# Substitutions in an antibody Fv modelled against an Afipia DUF6894 domain-containing protein

Target sequence: MRFHFNLADGKSVADKGNQDLDDAVQASEVAEEMAGRLLRERPSLAQKGYAIVVNDEEGAEVYRAKLSGRA

Starting Fv: VH: EVQLVESGGSVVQPGRALRLSCAASGITISDSRMYWVRQAPGKGLEWLGVIYSTDGTTYYADSVKGRFTISRDNSKNTLYLQMNSLRIEDTAVYYCAKGPYGSSSRSKSDDVWGQGTTVTVSS VL: QSVLTQPRSVSGSPGQSVTISCTGTSSDIRLGIFVSWYQQHPGKAPKFMIYDVSKRASGVPDRFSGSKSGNTASLIISGLQAEDEADYYCSSEIPLKGSVFGGGTQLTVL

Here is the predicted structure of the unmutated complex.
């Protein structure tokens, strides 16, 4: 199943690529790892509304990993 | 038609090891997310861990992390749960299950569970 | 303790509707699209009923439905039948932490 990953802050979107994964659950794992890695590399992104947004092939948002580790 | 059959459950003493098997038919286990769940007598369901089909990545519940290992043998179409350092609280019926999707061209499908195998840890 | 709270029991009469709730116990544990519901009759393996909050598994009657509002998911059973008497579990996937189950709800049909 193909999933699309984007870094978004509510104003702009940066493409983070596509991956073939088992399901949205595995895609959520990838998104959380990606968000965690990005925060470690750029701590200044924390709590600024950034998220890794995951869409399925139909364009539906299936998951969102916040770059704060908080809800 | 998908069928999962667990085996290997027995009565063992604390500190011992045991390996459970989950034989699959009607699916190829390397095409599906596979997981283990247990149910202690008179208690609810507890997820133990998962193996993903795409890369073999595993995740475990904190209660079993470091003691239990999920693996598979694709040539035998069989999922395994290696249980080490068994404790009395590991006494349960153990179920294997298939996730609703896989990496194949198969359509969306239901989650499928085996009938369970019983592990009793008693001194 | 489970991170998902369910009532211990609910009851209803044949033909009525019942709702079983499932609530995250922490603001850091949010129910998303990965909510599932399982039915378990005594001595039987759990049966998959609902996935992705509201999608019915194959062969599940349409009198079973699911929804979510905020951090609470609901399983709604309408047209209650004697065979619906069972234990019901919700579950949710928590990324990087695996799956969690609710404590289970015993449904009695009176």
């Amino acid at each position: 199943m193909r999933f699309h990953f984007n870094l978004a802050d509510g104003k702009s979107v940066a493409d983070k690529g596509n991956q073939d994964l088992d399901d949205a659950v595995q895609a959520s794992e990838v998104a959380e790892e990606m968000a965690g890695r990005l925060l470690r590399e750029r701590p200044s992104l924390a709590q600024k509304g950034y998220a890794i947004v995951v869409n399925d092939e139909e364009g539906a948002e299936v998951y969102r990993a916040k770059l704060s580790g908080r809800a | 038609e998908v069928q999962l059959v667990e085996s290997g459950g027995s009565v063992v003493q604390p500190g011992r090891a045991l390996r459970l098997s989950c034989a699959a038919s009607g699916i190829t286990i390397s095409d599906s997310r596979m997981y283990w769940v247990r149910q202690a007598p008179g208690k609810g369901l507890e997820w133990l861990g998962v193996i993903y089909s795409t890369d073999g990545t595993t995740y475990y519940a904190d209660s079993v992390k470091g003691r239990f290992t999920i693996s598979r043998d694709n040539s035998k179409n069989t999922l395994y749960l290696q249980m080490n350092s068994l404790r009395i609280e590991d006494t349960a019926v153990y179920y294997c299950a298939k996730g609703p999707y896989g990496s194949s061209s198969r359509s969306k499908s239901d989650d499928v569970w085996g009938q369970g195998t019983t592990v009793t840890v008693s001194s | 303790q489970s991170v998902l709270t369910q009532p211990r029991s609910v009851s209803g009469s044949p033909g009525q509707s019942v709702t079983i709730s499932c609530t995250g116990t922490s603001s850091d544990i949010r129910l998303g699209i990965f909510v599932s519901w399982y039915q378990q009759h005594p001595g039987k393996a759990p049966k998959f009923m609902i996935y992705d909050v509201s999608k019915r598994a194959s062969g599940v009657p349409d009198r079973f439905s699911g929804s979510k509002s905020g951090n609470t998911a609901s399983l709604i059973i309408s047209g209650l039948q004697a065979e619906d008497e069972a234990d019901y579990y919700c579950s949710s996937e928590i990324p990087l932490k695996g799956s969690v189950f609710g404590g289970g709800t015993q449904l009695t049909v009176l």

The site on the Afipia protein was strongly acidic. It centred on a loop carrying D22 and D23 and the following helix (A24, V25, Q26, S28, E29, E32, E33), flanked by strand residues including M1, L21 and Y63. Numbering is sequential along each chain, and residues without a VH or VL prefix belong to the target.

All structures, and all judgements of whether binding rose, fell or held steady, were computed rather than measured. Each mutant was compared with the parent sequence, meaning the best design up to that point.

## VH Y52V and VL R30L

Together, VH Y52V and VL R30L left the modelled interface essentially unchanged. In CDR-H2, the tyrosine had rested against D22 and Q26, whereas valine only grazed Q26. In CDR-L1, VL R30 gave up a marginal contact with A71. VH T54 lost its contact with L21, but a new salt bridge between VH R33 and E29 may have compensated. Neither substitution was kept.

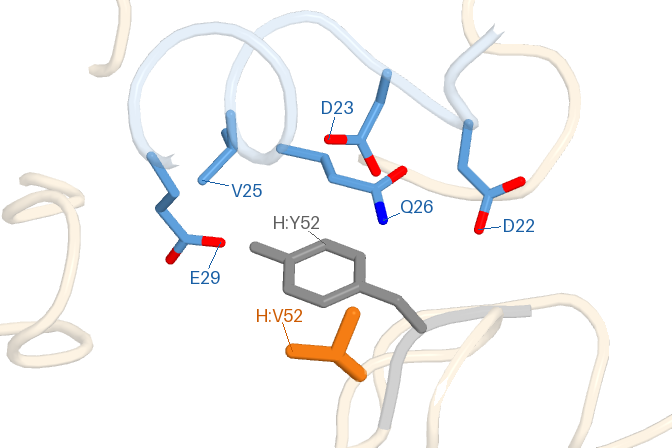
VH Y52V near target D22, Q26 and E29, with the old side chain gray, the new one orange and target residues blue. Throughout, dashed lines are the polar contacts of just the one model drawn; the description keeps to bonds found in a majority of the models.

## VL P95I

The modelled interface deteriorated with VL P95I. This CDR-L3 proline had nestled against S28, E29, E32 and Y63, and the mutant could not be placed reliably on the target. Proline restricts the backbone and may have held the loop in a suitable shape, so it stayed.

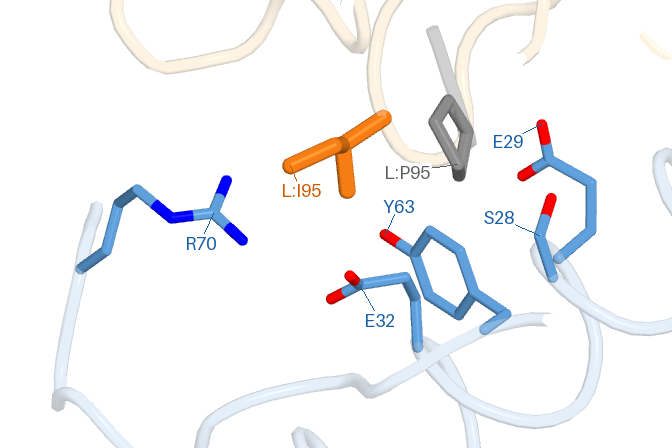
VL P95I with target S28, E29, E32 and Y63.

## VH R33K and VL G32L

Combining VH R33K with VL G32L improved the modelled interface, and this mutant became the parent sequence. The CDR-H1 lysine preserved the arginine's salt bridge to D23 and lay along D22 and D23 instead of V25. Neither glycine nor leucine at VL 32 contacted the target consistently, although nearby VL R30 gained a salt bridge to E32. VH T54 lost a backbone hydrogen bond to D22. The benefit could not be assigned to either substitution alone.

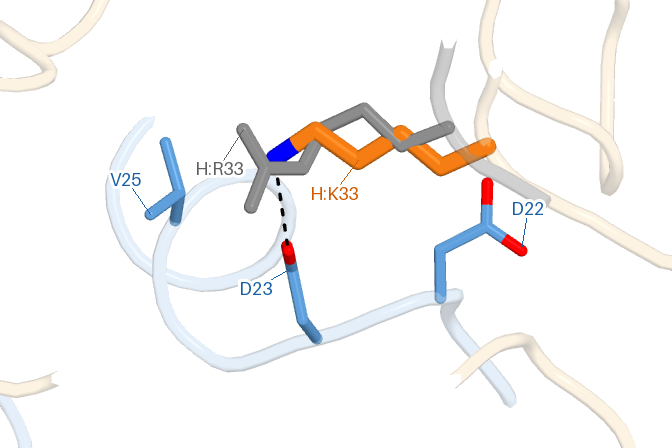
VH R33K with target D22, D23 and V25.

## VH Y59L

VH Y59L made no appreciable difference to the modelled interface and was not adopted. The CDR-H2 tyrosine had leaned on E29, which leucine scarcely reached, while VH T54 gained contact with D22. The ring appeared dispensable in this background.

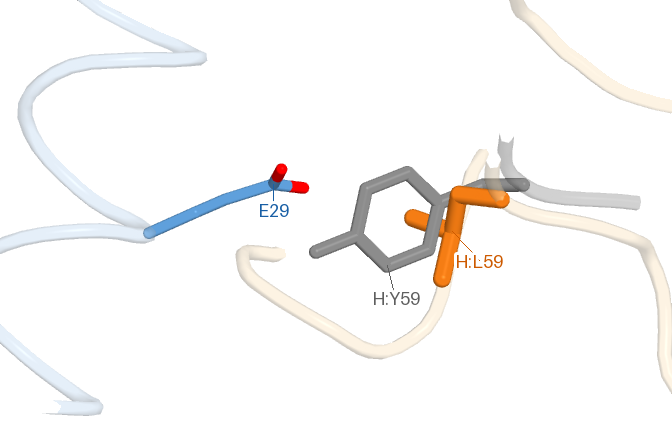
VH Y59L beside target E29.

## VH S103G

With VH S103G, the modelled interface held steady. The CDR-H3 serine had formed a main-chain hydrogen bond with the backbone of M1; glycine made no lasting contact, and VH T54 again settled against D22. The lost bond probably contributed little. Serine was retained.

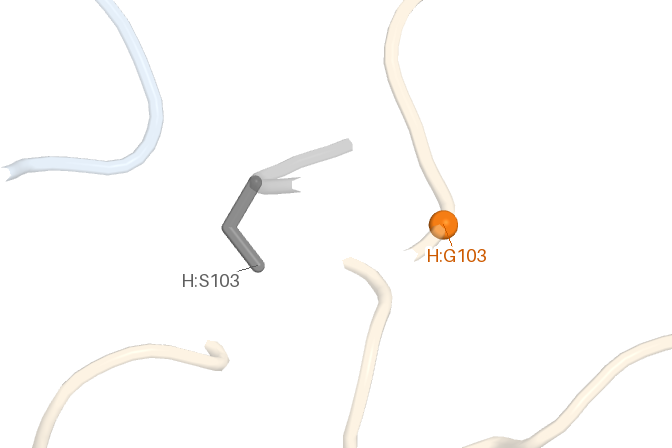
VH S103G, with the old binder laid onto the new pose and no target residue close enough to draw.

## VL I33D

VL I33D caused the modelled interface to deteriorate sharply and was discarded. The CDR-L1 isoleucine had sat against Y63, but aspartate found no stable partner and the Fv adopted a different pose. Replacing a hydrophobic contact with a carboxylate near an acidic surface was probably unfavorable on both counts.

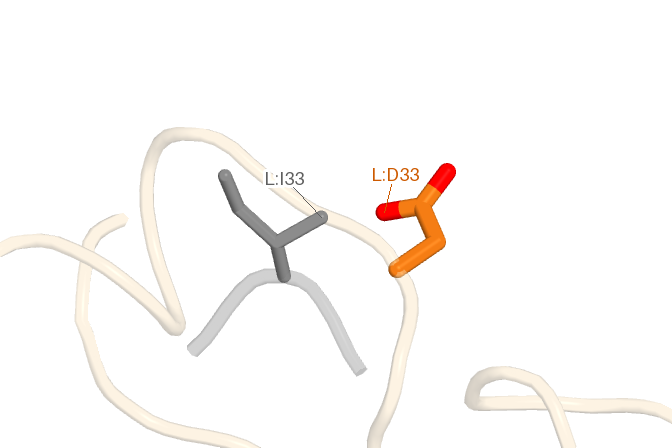
VL I33D, with the old binder laid onto the new pose and no target residue within drawing range.

## VH K33D

A large deterioration of the modelled interface followed VH K33D. Lysine had lain against D22 and D23 and paired with the latter, whereas the mutant had no dependable docking position. Reversing the charge presumably turned attraction into repulsion, consistent with both arginine and lysine serving here. Lysine remained.

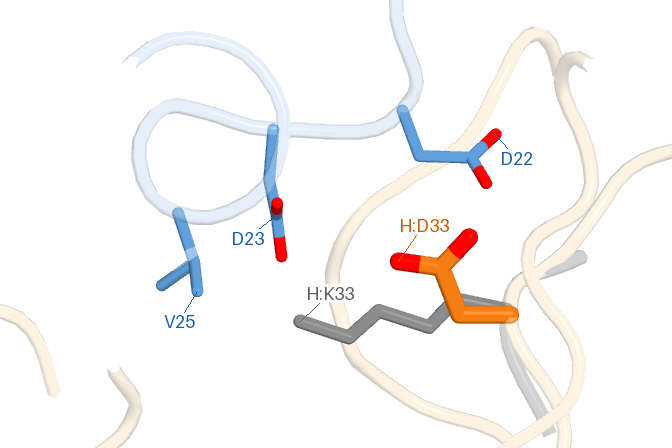
VH K33D, with the mutant laid onto the earlier pose beside target D22, D23 and V25.

## VL L96R

On substitution of VL L96 by arginine, the modelled interface deteriorated. The CDR-L3 leucine had spanned E29, E32 and E33. Arginine kept the backbone hydrogen bond to E29, but lay against E32 alone and formed no salt bridge. VH Y52 also lost its hydrogen bond and packing with E29. Covering these glutamates seemed to matter more than opposing their charge, and the mutant was dropped.

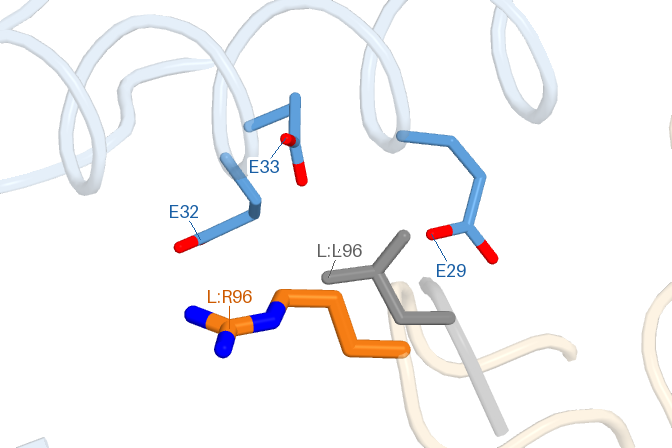
VL L96R with target E29, E32 and E33.

## VL L96F

VL L96F improved the modelled interface and was carried forward. Like leucine, phenylalanine covered all three glutamates and kept the backbone hydrogen bond to E29; its broad ring may have fitted their aliphatic portions better. VH Y59 gained a hydrogen bond to E29 as VH Y52 disengaged from that residue, and VH D55 lost its hydrogen bond to Q26.

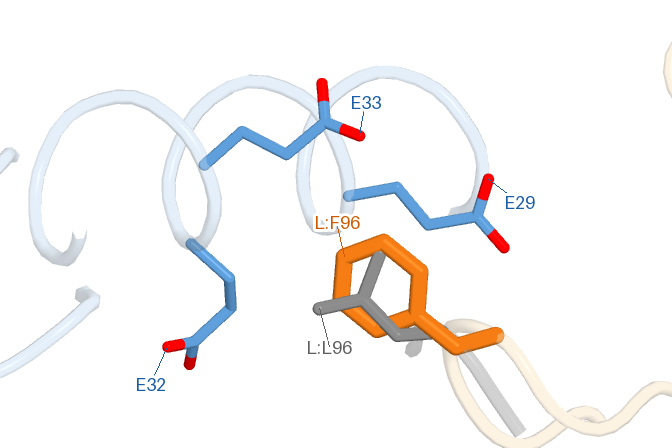
VL L96F with target E29, E32 and E33.

## VH S103R

The modelled interface was indifferent to VH S103R, which was not kept. In this parent sequence, serine only brushed M1 and D22, and arginine only brushed M1. The added charge found no acidic partner.

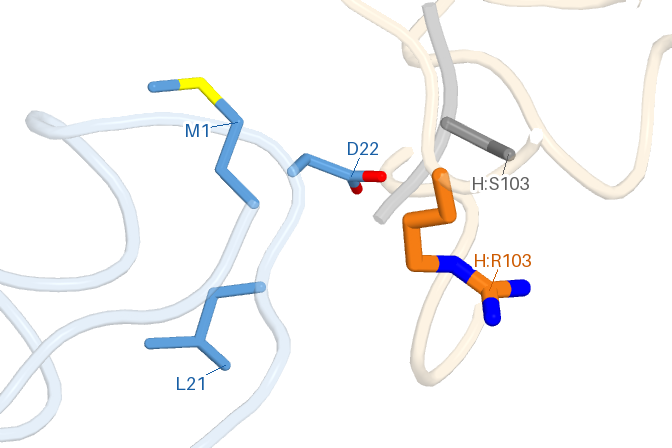
VH S103R with target M1, L21 and D22.

## VL I29V

Shortening VL I29 to valine left the modelled interface much as it was. Neither side chain at this CDR-L1 position engaged the target consistently, so losing one carbon probably mattered little. The parent sequence was unchanged.

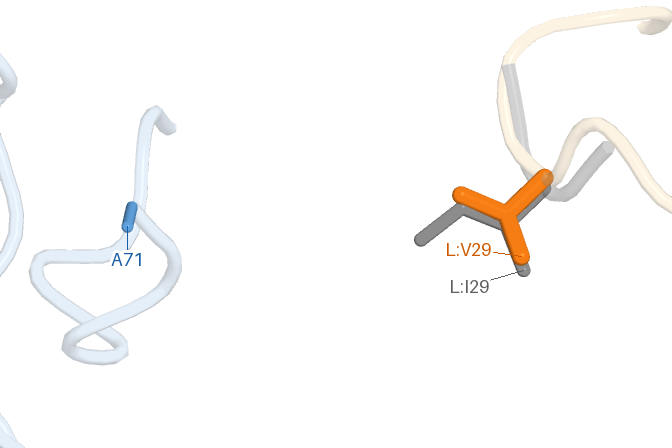
VL I29V near target A71.

## VH Y52I

VH Y52I made the modelled interface deteriorate, and tyrosine was retained. Isoleucine scarcely reached D22 and Q26, against which the ring had rested. VH T54 lost contact with L21 and VH Y59 lost its hydrogen bond to E29, although VL K55 gained a salt bridge to D56. Shorter side chains apparently filled this space less well. Valine had been tolerated, but in another background and alongside a second substitution.

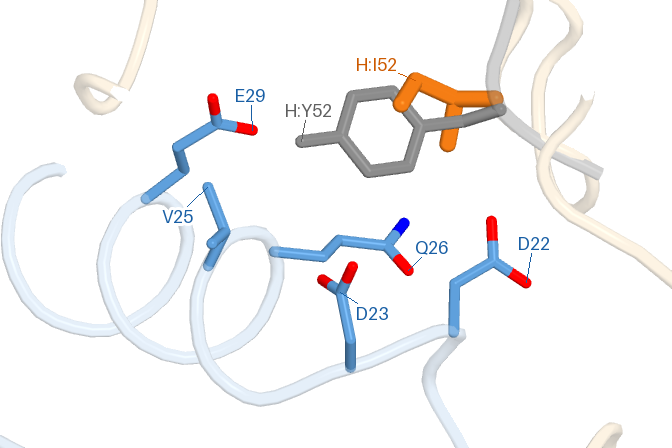
VH Y52I with target D22, Q26 and E29.

## VL F96Y

The modelled interface deteriorated markedly with VL F96Y, so phenylalanine stayed. Tyrosine kept the backbone hydrogen bond to E29 and added one to that residue's main chain, but no longer lay against E32 or E33. Accommodating the hydroxyl may have displaced the ring from the helix surface.

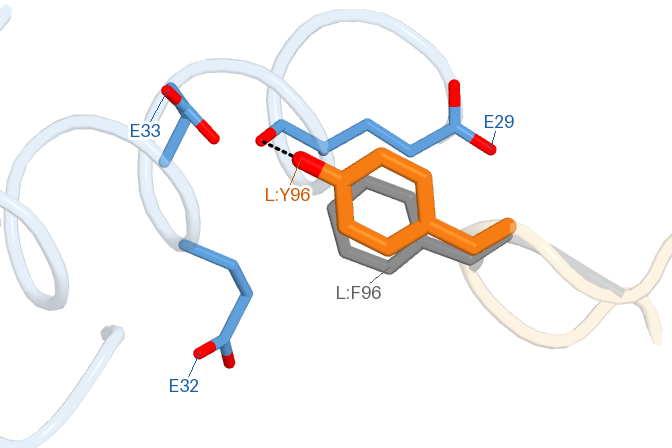
VL F96Y with target E29, E32 and E33.

## VL E93G

VL E93G improved the modelled interface, giving a new parent sequence. The CDR-L3 glutamate had contacted V25 but placed its negative charge near D23. Glycine hardly touched V25, yet removed that charge, and VL K55 gained a salt bridge to D56. Relief of repulsion probably outweighed the lost packing.

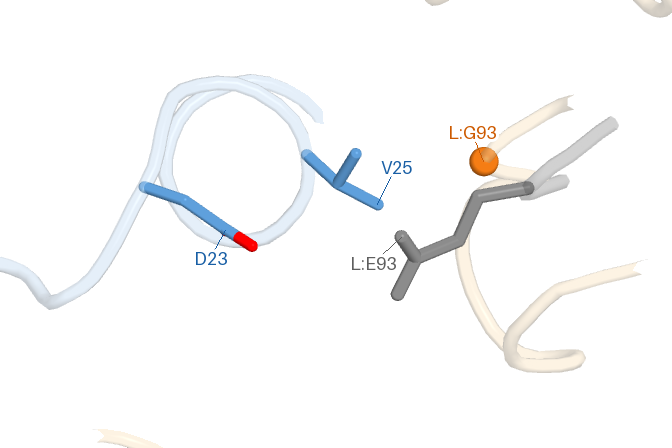
VL E93G with target D23 and V25.

## VL F96Y in the VL E93G background

Introduced into the new parent sequence, VL F96Y again produced a severe deterioration of the modelled interface and was not adopted. Tyrosine hydrogen-bonded to the main chain of E29 and E33 and lay against E29 and E32, but lacked phenylalanine's packing with E33. Both tyrosine mutants and the arginine mutant had lost this packing, suggesting that extra polar bonds could not replace it.

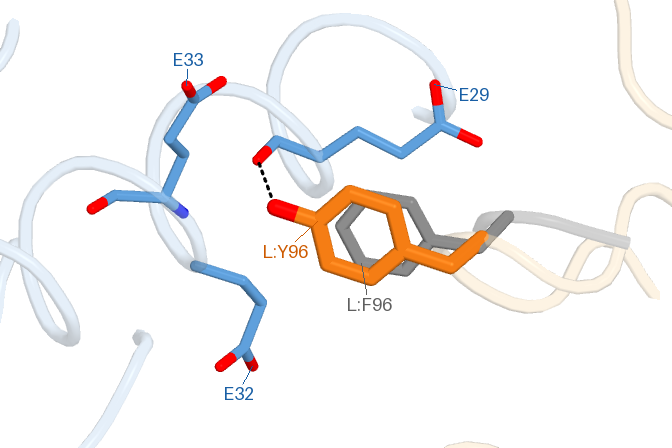
VL F96Y with target E29, E32 and E33.

## VH D31S and VH S107D

Pairing VH D31S with VH S107D had no clear effect on the modelled interface. In CDR-H1, serine lost the aspartate's faint contact with D22, while VH 107 in CDR-H3 had no persistent contact before or after. VH Y52 regained its hydrogen bond and packing with E29. Both positions seemed peripheral, and neither substitution was kept.

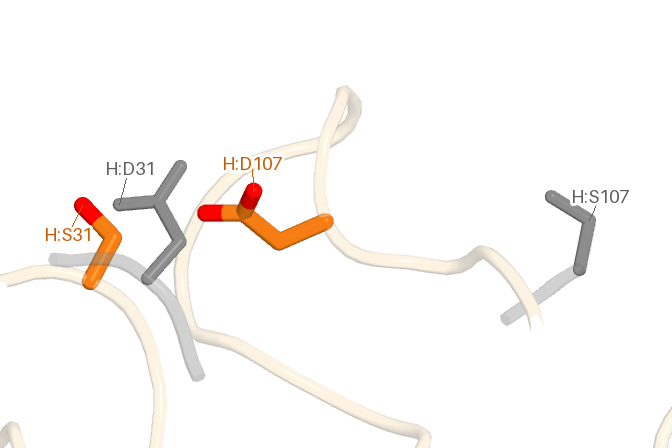
VH D31S and VH S107D, with no target residue close enough to draw.

## VH S103R in the VL E93G background

In this background too, VH S103R left the modelled interface about the same, and serine was retained. Serine had only skimmed M1, D20 and L21, whereas arginine lay against D20 and L21 and formed a hydrogen bond between its backbone and that of M1. VH Y52 replaced VH Y59 in hydrogen bonding to E29. The contacts did not explain the absence of a gain.

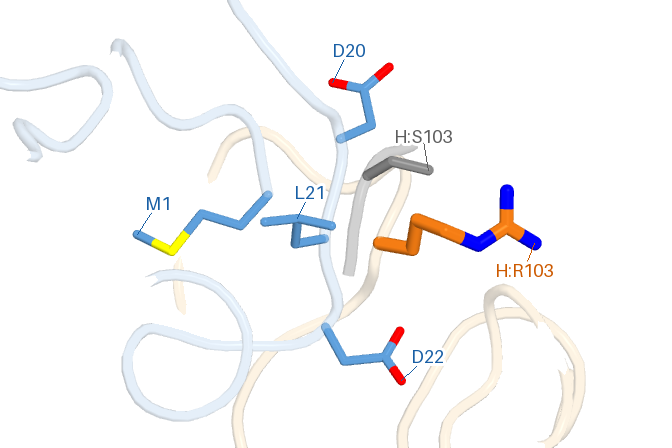
VH S103R with target M1, D20, L21 and D22.

## Final design and requirements of the site

The best design carried VH R33K, VL G32L, VL E93G and VL L96F. Its interface was confidently modelled and greatly improved over that of the starting Fv.

Final Fv: VH: EVQLVESGGSVVQPGRALRLSCAASGITISDSKMYWVRQAPGKGLEWLGVIYSTDGTTYYADSVKGRFTISRDNSKNTLYLQMNSLRIEDTAVYYCAKGPYGSSSRSKSDDVWGQGTTVTVSS VL: QSVLTQPRSVSGSPGQSVTISCTGTSSDIRLLIFVSWYQQHPGKAPKFMIYDVSKRASGVPDRFSGSKSGNTASLIISGLQAEDEADYYCSSGIPFKGSVFGGGTQLTVL

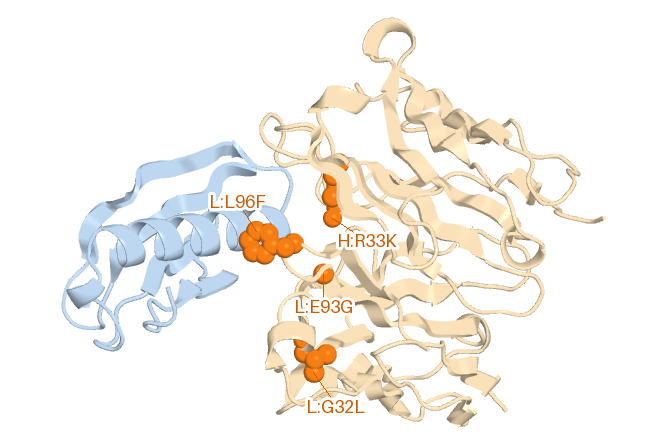
The final complex, with the target pale blue, the binder pale orange and side chains that differ from the start as orange spheres.

The predictions favored a positive side chain at VH 33 to pair with D23, and a nonpolar one at VL 96, preferably phenylalanine, to cover E29, E32 and E33. They also favored isoleucine at VL 33 against Y63, proline at VL 95 and, less firmly, tyrosine at VH 52 over D22 and Q26. Glycine was preferred to glutamate at VL 93. The final model drew further contacts, never tested by substitution, from VH S53 and VH T54 at D22 and Q26, VH G102 at M1, VL F34 against the helix and Y63, and VL K55 at D56.

The predictions disfavored acidic residues at VH 33, VL 33 and VL 93, and arginine or tyrosine at VL 96. Although the site was acidic, added positive charge brought no predicted benefit at either VL 96 or VH 103. The models instead favored one well-placed cation at D23 and close nonpolar coverage of the helix and Y63.